The target is a GGDEF domain-containing protein from Ferroacidibacillus organovorans.

Target sequence: MEQTRIFQALNRSVEMNGDAPLSIAIFDIDNFKEINDSFGHAVGDKVLQEISRRVIASFDPLIEVYFARYGGEEFVLATRNNVEGFIQWCERIRLEIAGTPVQASQQAIPVTVSVGITSQFQHIESNLISRMLQEADEAMYHAKRSGKNRTMCM

Starting minibinder sequence: MSEEELREEIKELLDKVKEEANREIEELKRERGEVSDEELREVRIKVYERAGKVADEFAEEHGVKAMPLIHFKKGEISVDFSLERKKEER

The predicted pose of the binder on its target:
């Protein structure tokens, strides 16, 4: 159900003249409940804010990107440009997050994310965004089950 | 409040976020001729944070799920959203 609603929003915004490829990535913060439990929800909120800032800051401003919160600790990225570069880009973001702890209050908090990616190279049909979100979510879940802090592509 | 009324209200709130962001970009262009990549990234981060806050507050106030979808395009930002009433689990 939640995926269906983001699908409707993506369709309205990704609309039209859309013969270009589409890539969708879902990022999920690893062990976010443990971060909240250990440091409190105020620190968890700062972690969310900082991770989001890093993801947005990593975008080439010349690249057209769709960005959405997908849940409490999940984010969706989508682009119609440079599909191969998009995977490498997501990998660089994941590694940067893993390599630089989040400074929250007076604490340096190690954080990682798990990432699921899918791409479509053909004409975009209305129901394909819902399927792509499901594929990216499944890939992200596999990343988490495989040890977290990694990217899986479908 | 009907689902249509809820959608209209959150749309108005998020349209304000979009309008403020695009005004900031236009002011930077007016002052400096062009917007630097760094300045544009800063505006994009502000939009994300404000849209998220608006959606979270709206969701709590009305007992709904609300999520902004932000489209970053060269020199322009648009904000859309998804909206769903909270339901029993399925």
């Amino acid at each position: 159900m939640e995926q269906t609603r983001i699908f409707q929003a993506l369709n309205r915004s990704v609309e039209m003249n859309g013969d270009a490829p589409l890539s969708i990535a879902i990022f999920d913060i690893d062990n976010f409940k443990e971060i909240n439990d250990s440091f409190g929800h105020a620190v968890g909120d700062k972690v969310l804010q900082e991770i989001s800032r890093r993801v947005i800051a990593s975008f080439d401003p010349l690249i057209e990107v769709y960005f959405a919160r997908y849940g409490g600790e999940e984010f969706v990225l989508a682009t119609r440009n440079n599909v191969e570069g998009f995977i490498q880009w997501c990998e660089r973001i994941r590694l940067e997050i893993a390599g630089t702890p989040v400074q929250a209050s007076q604490q340096a908090i190690p954080v990682t994310v798990s990432v699921g990616i899918t791409s479509q190279f053909q004409h975009i049909e209305s129901n394909l965004i819902s399927r792509m979100l499901q594929e990216a979510d499944e890939a992200m879940y596999h990343a988490k089950r495989s040890g977290k802090n990694r990217t899986m592509c479908m | 409040m009907s689902e249509e009324e809820l959608r209209e209200e959150i749309k108005e709130l998020l349209d304000k976020v979009k309008e403020e962001a695009n005004r900031e970009i236009e002011e930077l262009k007016r002052e400096r001729g062009e917007v630097s990549d760094e300045e544009l990234r800063e505006v994009r981060i502000k939009v994300y944070e404000r849209a998220g806050k608006v959606a979270d507050e709206f969701a709590e106030e009305h007992g709904v799920k609300a999520m902004p979808l932000i489209h970053f395009k060269k020199g322009e930002i648009s904000v859309d959203f998804s909206l769903e009433r909270k339901k029993e689990e399925r």

All structures and binding outcomes described here are computational predictions, not measurements.

## Trial 1: Positions 48, 52 and 72

The binder edits Tyr48→Glu, Gly52→Ala and Phe72→Asp have a strongly negative predicted effect, so the starting sequence remains the working design. Binder Tyr48, in helix 2, hydrogen-bonds to target Ser52 and rests against target Ile56 and Phe67. Binder Phe72, in strand 1, meets target Ile56 and Phe59, while binder Gly52 has no steady partner. The variant cannot be placed reliably, plausibly because two acids now face a hydrophobic surface.

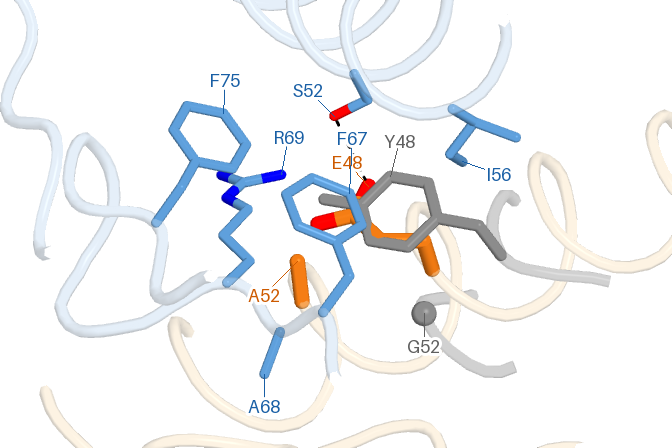
Tyr48→Glu and Gly52→Ala, with old side chains in gray, new ones in orange, and target residues including Ser52, Ile56 and Phe67 in blue. Dashes in these pictures mark polar contacts in a single prediction; a bond that most other predictions lack is treated as absent in the text.

## Trial 2: Larger side chains

With Ile45→Tyr, Phe72→Trp and Lys73→Arg, the design is far less likely to bind, by the model. In the working design, binder Ile45 in helix 2 fits against target Arg53 and Ile56, and binder Lys73 lies along target Glu64. No dependable complex emerges after the edits. All three add bulk, so crowding is one possible cause.

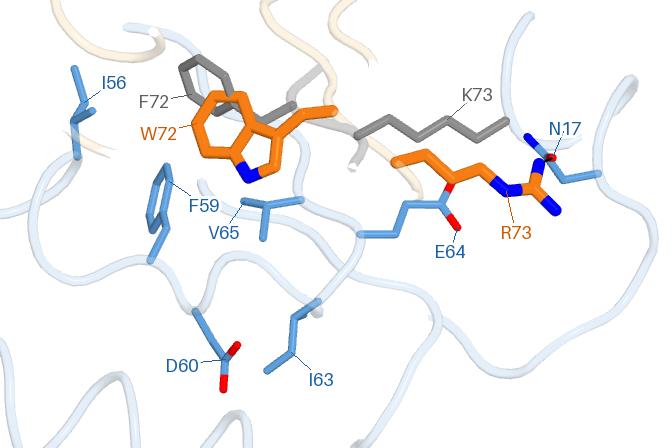
Phe72→Trp and Lys73→Arg near target Ile56, Phe59 and Glu64.

## Trial 3: Aspartate at 72

Phe72→Asp alone has a large negative predicted effect. Besides touching target Ile56 and Phe59, binder Phe72 pairs its backbone with that of target Val65. Aspartate could make the same backbone bond, yet the binder loses its well-defined placement. The side chain therefore appears to matter: burying a carboxylate among nonpolar groups strips away its water with little in return.

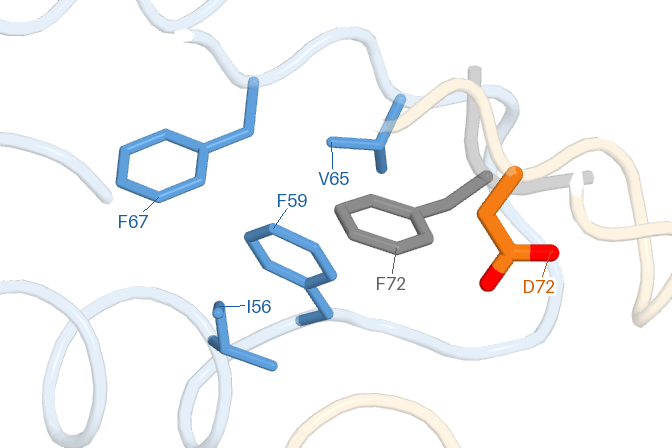
Phe72→Asp among target Ile56, Phe59, Val65 and Phe67.

## Trial 4: Positions 45, 49 and 69

Ile45→Ala, Glu49→Lys and Leu69→Asn make binding much less likely, by the model. Binder Leu69, in strand 1, ordinarily nestles against target Ala9, Leu10 and Ala68, while binder Glu49 has no consistent contact. Making position 69 polar and shortening 45 probably weakens two hydrophobic patches, although the variant's placement is too uncertain to show this.

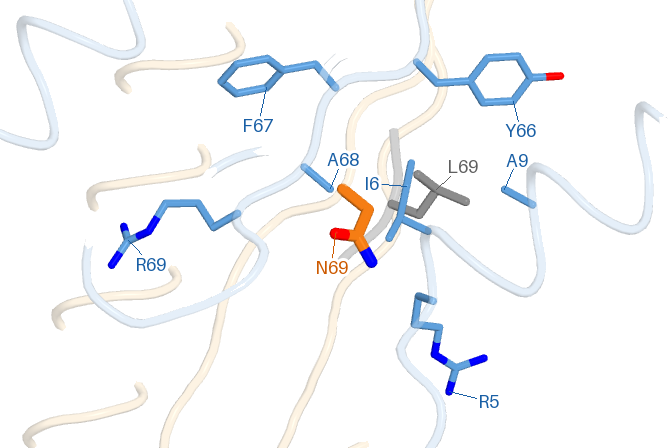
Leu69→Asn beside target Ile6, Ala9 and Ala68.

## Trial 5: Positions 71, 72 and 87

For His71→Leu, Phe72→Ile and Lys87→Glu, the predicted effect is strongly negative. Binder His71 hydrogen-bonds to target Glu64 and leans on target Tyr66, whereas the binder's loop residue Lys87 has no steady partner. Leucine cannot supply that hydrogen bond, and isoleucine lacks the broad ring of phenylalanine. Either loss may explain why no convincing complex forms.

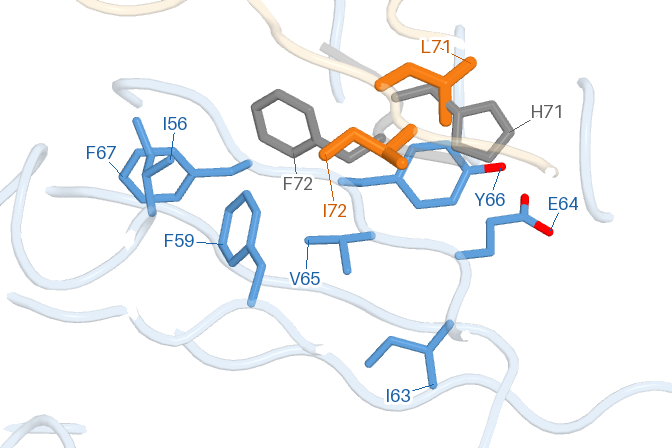
Phe72→Ile and His71→Leu with target Phe59, Glu64 and Tyr66.

## Trial 6: Along strand 2

Phe81→Val, Leu83→Ala and Glu84→Lys leave the design less likely to bind, by the model. The binder shifts, and its backbone at 81 bonds to target Arg5 instead of Arg12. Binder Glu84 rests on target Arg5 and binder Leu83 grazes it, but neither replacement holds a contact. Lysine may be a poor neighbor for that arginine, though the shift also costs helix 2 some packing against target Ile56 and Ala57.

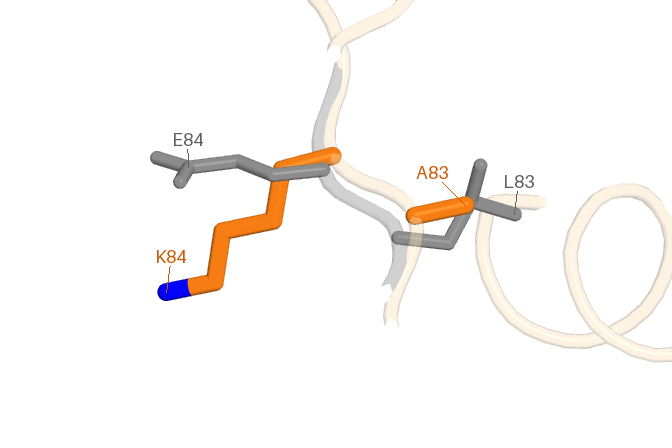
Glu84→Lys and Leu83→Ala, with the old binder laid onto the new pose and no target residue near enough to draw.

## Trial 7: Positions 52, 72 and 82

Together, Gly52→Tyr, Phe72→Ile and Ser82→Ala have a large negative predicted effect. The binder's new Tyr52 reaches target Arg69 and bonds to its backbone. Binder Ile72 retains target Phe59 and the pairing with Val65 but loses Ile56, while binder Ala82 touches target Arg5 and Ile6 as serine does. These modest changes do not readily explain so large a drop. Isoleucine at 72, shared with trial 5, is a suspect but is not isolated.

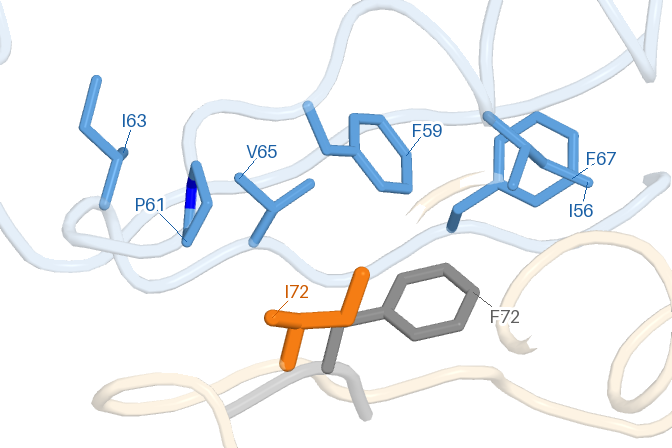
Phe72→Ile near target Ile56, Phe59 and Val65.

## Trial 8: Positions 40, 69 and 80

After Leu40→Phe, Leu69→Pro and Asp80→Gly, the model finds binding far less likely. Binder Leu40 normally touches target Pro61, and binder Asp80 forms a salt bridge with target Arg12 and a hydrogen bond with Ser13. The variant has no trustworthy placement. Proline lacks a backbone NH and glycine is very flexible, so the edits may unsettle both strands as well as remove contacts.

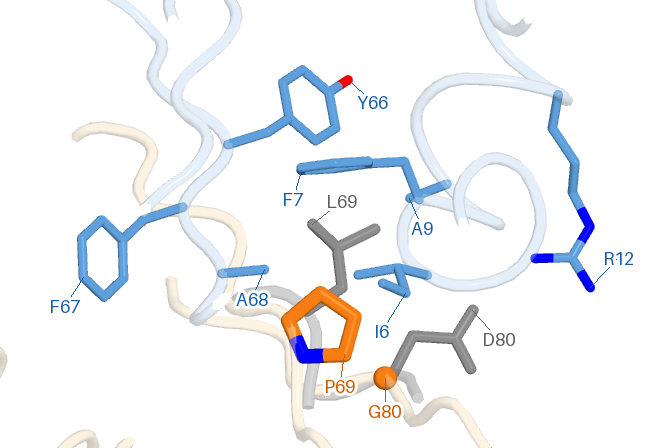
Leu69→Pro and Asp80→Gly with target Ala9, Arg12 and Ala68.

## Trial 9: Methionine at 70

The predicted effect of Ile70→Met is positive, and the edit enters the working design. This strand 1 position keeps its backbone hydrogen bond to target Phe67 and now also packs against that residue. Methionine is unbranched and flexible, which probably lets it reach a surface that isoleucine misses.

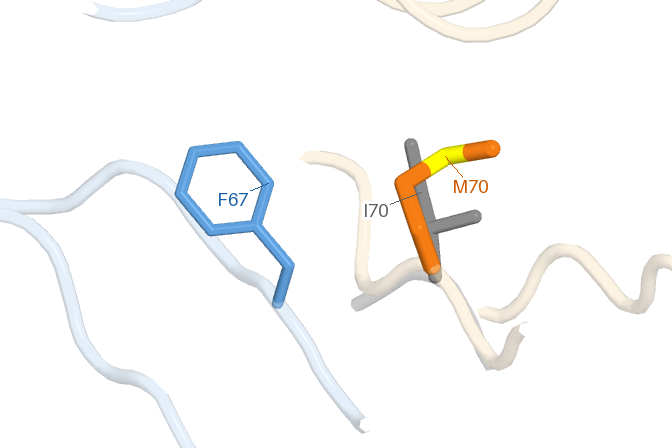
Ile70→Met beside target Phe67.

## Trial 10: Positions 44, 71 and 89

Arg44→Tyr, His71→Lys and Glu89→His make the design more likely to bind, by the model, and all three are carried forward. In helix 2, binder Tyr44 lies against target Pro61, whose backbone the arginine had hydrogen-bonded. Binder Lys71 stays against target Glu64 and Tyr66, forming a salt bridge with the former and a hydrogen bond with target Asn17. Loop position 89 has no steady contact either way. Elsewhere, binder Glu49 gains a bond to target Gln49, and binder Phe72 loses target Ile56. Charge pairing and a ring against proline are both plausible contributors.

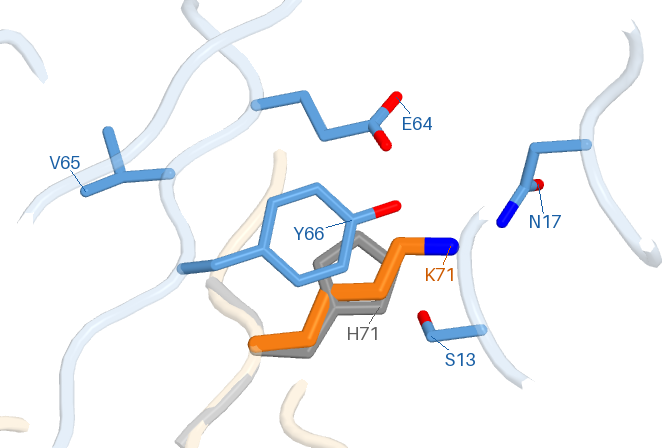
His71→Lys with target Asn17, Glu64 and Tyr66.

## Trial 11: Positions 41, 65 and 70

Arg41→Glu, Lys65→His and Met70→Leu have a negative predicted effect and are not kept. Binder Arg41 donates hydrogen bonds to the backbone of target Ala57 and Phe59. Glutamate cannot do this and retains only contact with Ala57, while binder residues 37, 40, 41 and 44 all lose target Pro61. Binder Leu70 preserves the backbone pairing, and position 65 has no steady partner. A loosened helix 2 seems the likeliest explanation.

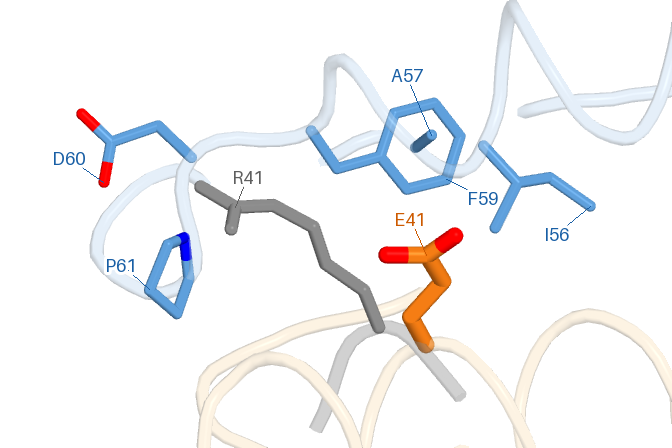
Arg41→Glu near target Ala57, Phe59 and Pro61.

## Trial 12: Smaller side chains

With Met67→Val, Lys74→Gly and Ser82→Ala, binding is more likely, by the model, and this variant becomes the working design. Binder position 67 in strand 1 trades target Arg69 for Tyr70. In the loop, binder Gly74 gives up contact with target Leu62 but keeps a backbone bond to Pro61. Binder Ala82 still meets target Arg5 and Ile6. The contacts offer no clear reason for the gain, though glycine may let the loop turn with less strain.

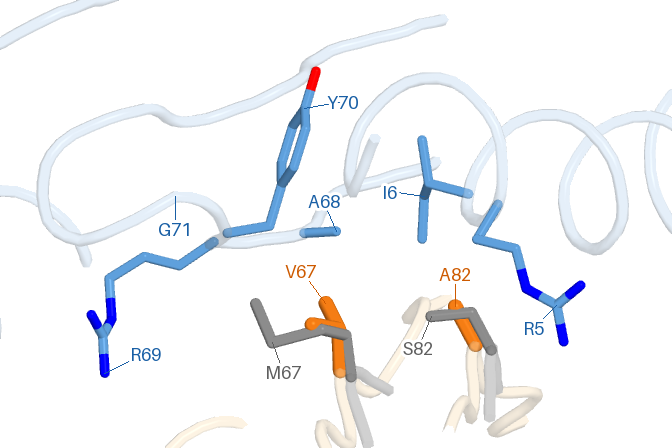
Ser82→Ala and Met67→Val with target Arg5, Ile6, Arg69 and Tyr70.

## Trial 13: Positions 41, 44 and 73

The predicted effect of Arg41→Val, Tyr44→Val and Lys73→Phe is negative. Both valines find nonpolar contact around target Ile56, but the hydrogen bonds to the target backbone at Ala57, Phe59 and Pro61 disappear. Binder Phe73 spreads over target Leu62, Ile63 and Glu64, giving up lysine's salt bridge to Glu64. The added hydrophobic contact apparently does not repay the lost polar bonds.

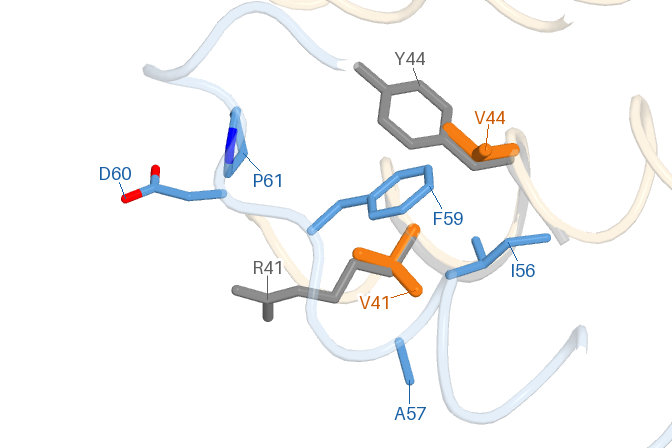
Arg41→Val and Tyr44→Val beside target Ile56, Ala57, Phe59 and Pro61.

## Trial 14: Positions 37, 48 and 72

Asp37→Asn, Tyr48→Phe and Phe72→Tyr leave the design about as likely to bind, by the model, and are not adopted. Binder Asn37 still touches target Pro61 and removes a negative charge near target Asp60. Binder Phe48 loses the hydrogen bond to target Ser52 but keeps its packing, and binder Tyr72 reproduces phenylalanine's contacts. The rings seem to matter more than the hydroxyls, although opposing effects could cancel.

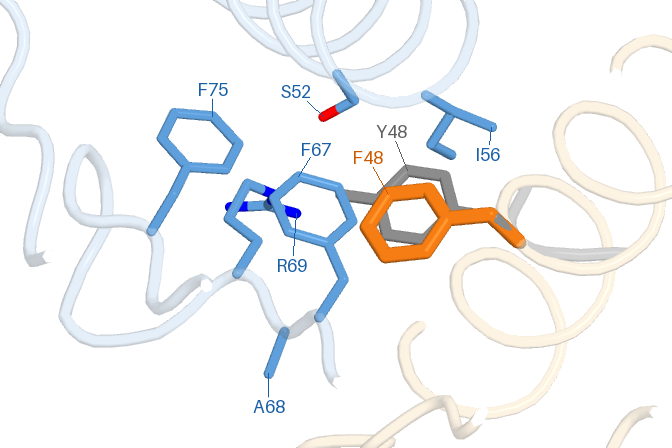
Tyr48→Phe among target Ser52, Ile56 and Phe67.

## Trial 15: Positions 45, 71 and 73

A binder carrying Ile45→Val, Lys71→Gln and Lys73→Phe is less likely to bind, by the model. Its shorter Val45 retains target Ile56 but loses Arg53, and its unedited Tyr44 leaves target Pro61. Binder Gln71 hydrogen-bonds to target Glu64, while binder Phe73 again gives up the salt bridge. Removing both positive charges beside that acid may contribute, as may the altered helix packing.

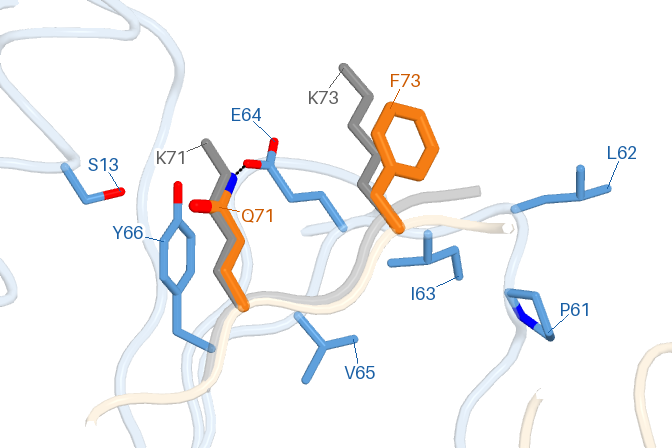
Lys71→Gln and Lys73→Phe with target Leu62, Ile63, Glu64 and Tyr66.

## Trial 16: Positions 44, 49 and 69

Tyr44→Phe, Glu49→Asp and Leu69→Tyr produce a strongly negative predicted effect. Lacking a hydroxyl, binder Phe44 loses the bond to target Pro61 and sits against Ile56 and Phe59 instead. Binder Glu49 bonds to target Gln49 and forms a salt bridge with Arg53, whereas the shorter aspartate only brushes Gln49. Binder Tyr69 keeps target Ile6 and Ala9 but loses Leu10, perhaps fitting less well than leucine. Any of the three could contribute.

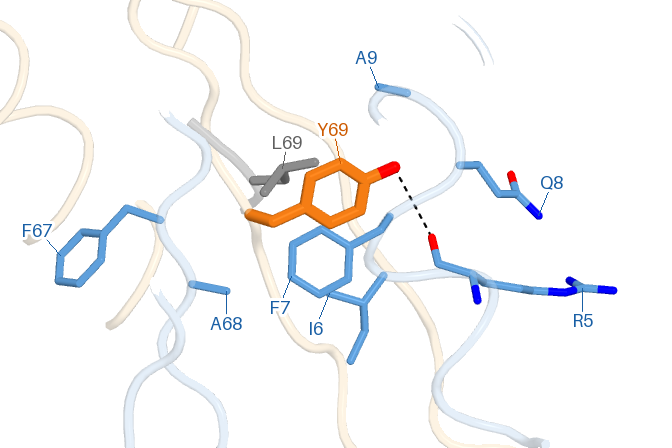
Leu69→Tyr near target Ile6, Phe7 and Ala9.

## Trial 17: Three acidic positions

Glu49→Asp, Asp80→Glu and Glu84→Gln make binding less likely, by the model. Binder Asp49 again loses the bonds to target Gln49 and Arg53. Binder Glu80 preserves the salt bridge with target Arg12 and adds contact with Ala9, which binder Leu69 loses. Binder position 84 moves from target Arg5 to Glu2. The edits at 49 and 80 conserve charge, so any cost there probably comes from side-chain length.

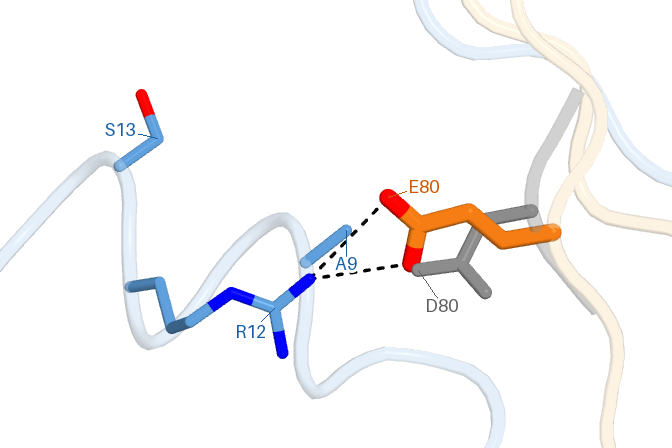
Asp80→Glu beside target Ala9, Arg12 and Ser13.

## Trial 18: Positions 37, 65 and 90

For Asp37→Asn, Lys65→Asp and Arg90→Gln, the predicted effect is roughly neutral, and the working design stands. Binder Asn37 again removes the like charge near target Asp60. Binder Asp65 loses the salt bridge that lysine now makes with target Glu2, and position 90 has no steady contact. Either these charges matter little or their effects offset each other.

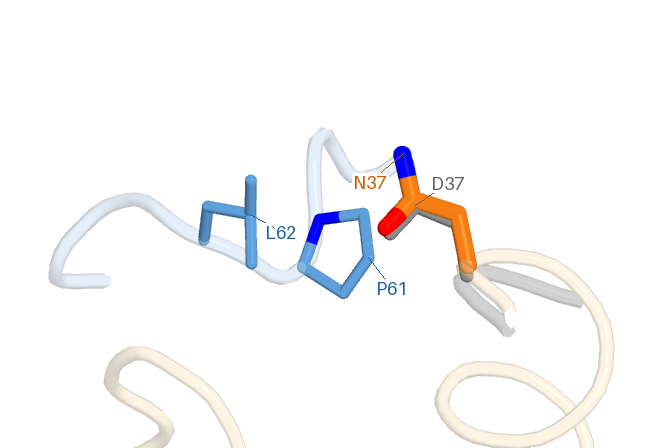
Asp37→Asn near target Pro61 and Leu62.

## The final design and what the predictions favor

The best design is the one from trial 12, which is far more likely to bind than the start, by the model. It carries Arg44→Tyr, Met67→Val, Ile70→Met, His71→Lys, Lys74→Gly, Ser82→Ala and Glu89→His.

Final sequence: MSEEELREEIKELLDKVKEEANREIEELKRERGEVSDEELREVYIKVYERAGKVADEFAEEHGVKAVPLMKFKGGEISVDFALERKKEHR

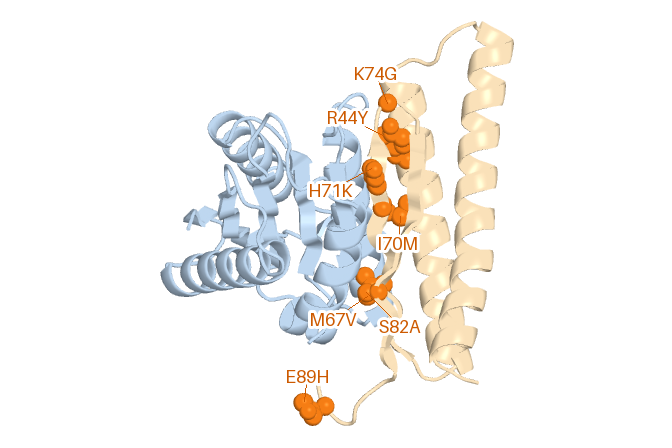
The whole final complex, with the target in pale blue, the binder in pale orange and side chains that differ from the start as orange spheres.

The predictions favor a binder strand that pairs with the backbone of target Val65 and Phe67, flanked by well-fitted hydrophobic side chains. The clearest evidence comes from single edits: phenylalanine far outperforms aspartate at binder position 72, and methionine improves on isoleucine at 70. Grouped edits suggest phenylalanine or tyrosine at 48 and 72, isoleucine at 45 against target Ile56, and leucine at 69 against target Ile6, Ala9 and Leu10.

Around this core, the favored designs use polar side chains long enough to reach their partners. Binder Arg41 and Tyr44 bond to the target backbone at Ala57, Phe59 and Pro61. Binder Glu49 pairs with target Arg53, binder Lys71 and Lys73 flank target Glu64, and binder Asp80 meets target Arg12. Smaller residues are accommodated at 67, 74 and 82.

Above all, the predictions argue against an acid at binder position 72. With less certainty, since the edits come in groups, they also disfavor isoleucine or tryptophan there, an acid at 48, asparagine, proline or tyrosine at 69, a shorter acid at 49, and trading the surrounding hydrogen bonds and salt bridges for hydrophobic contact.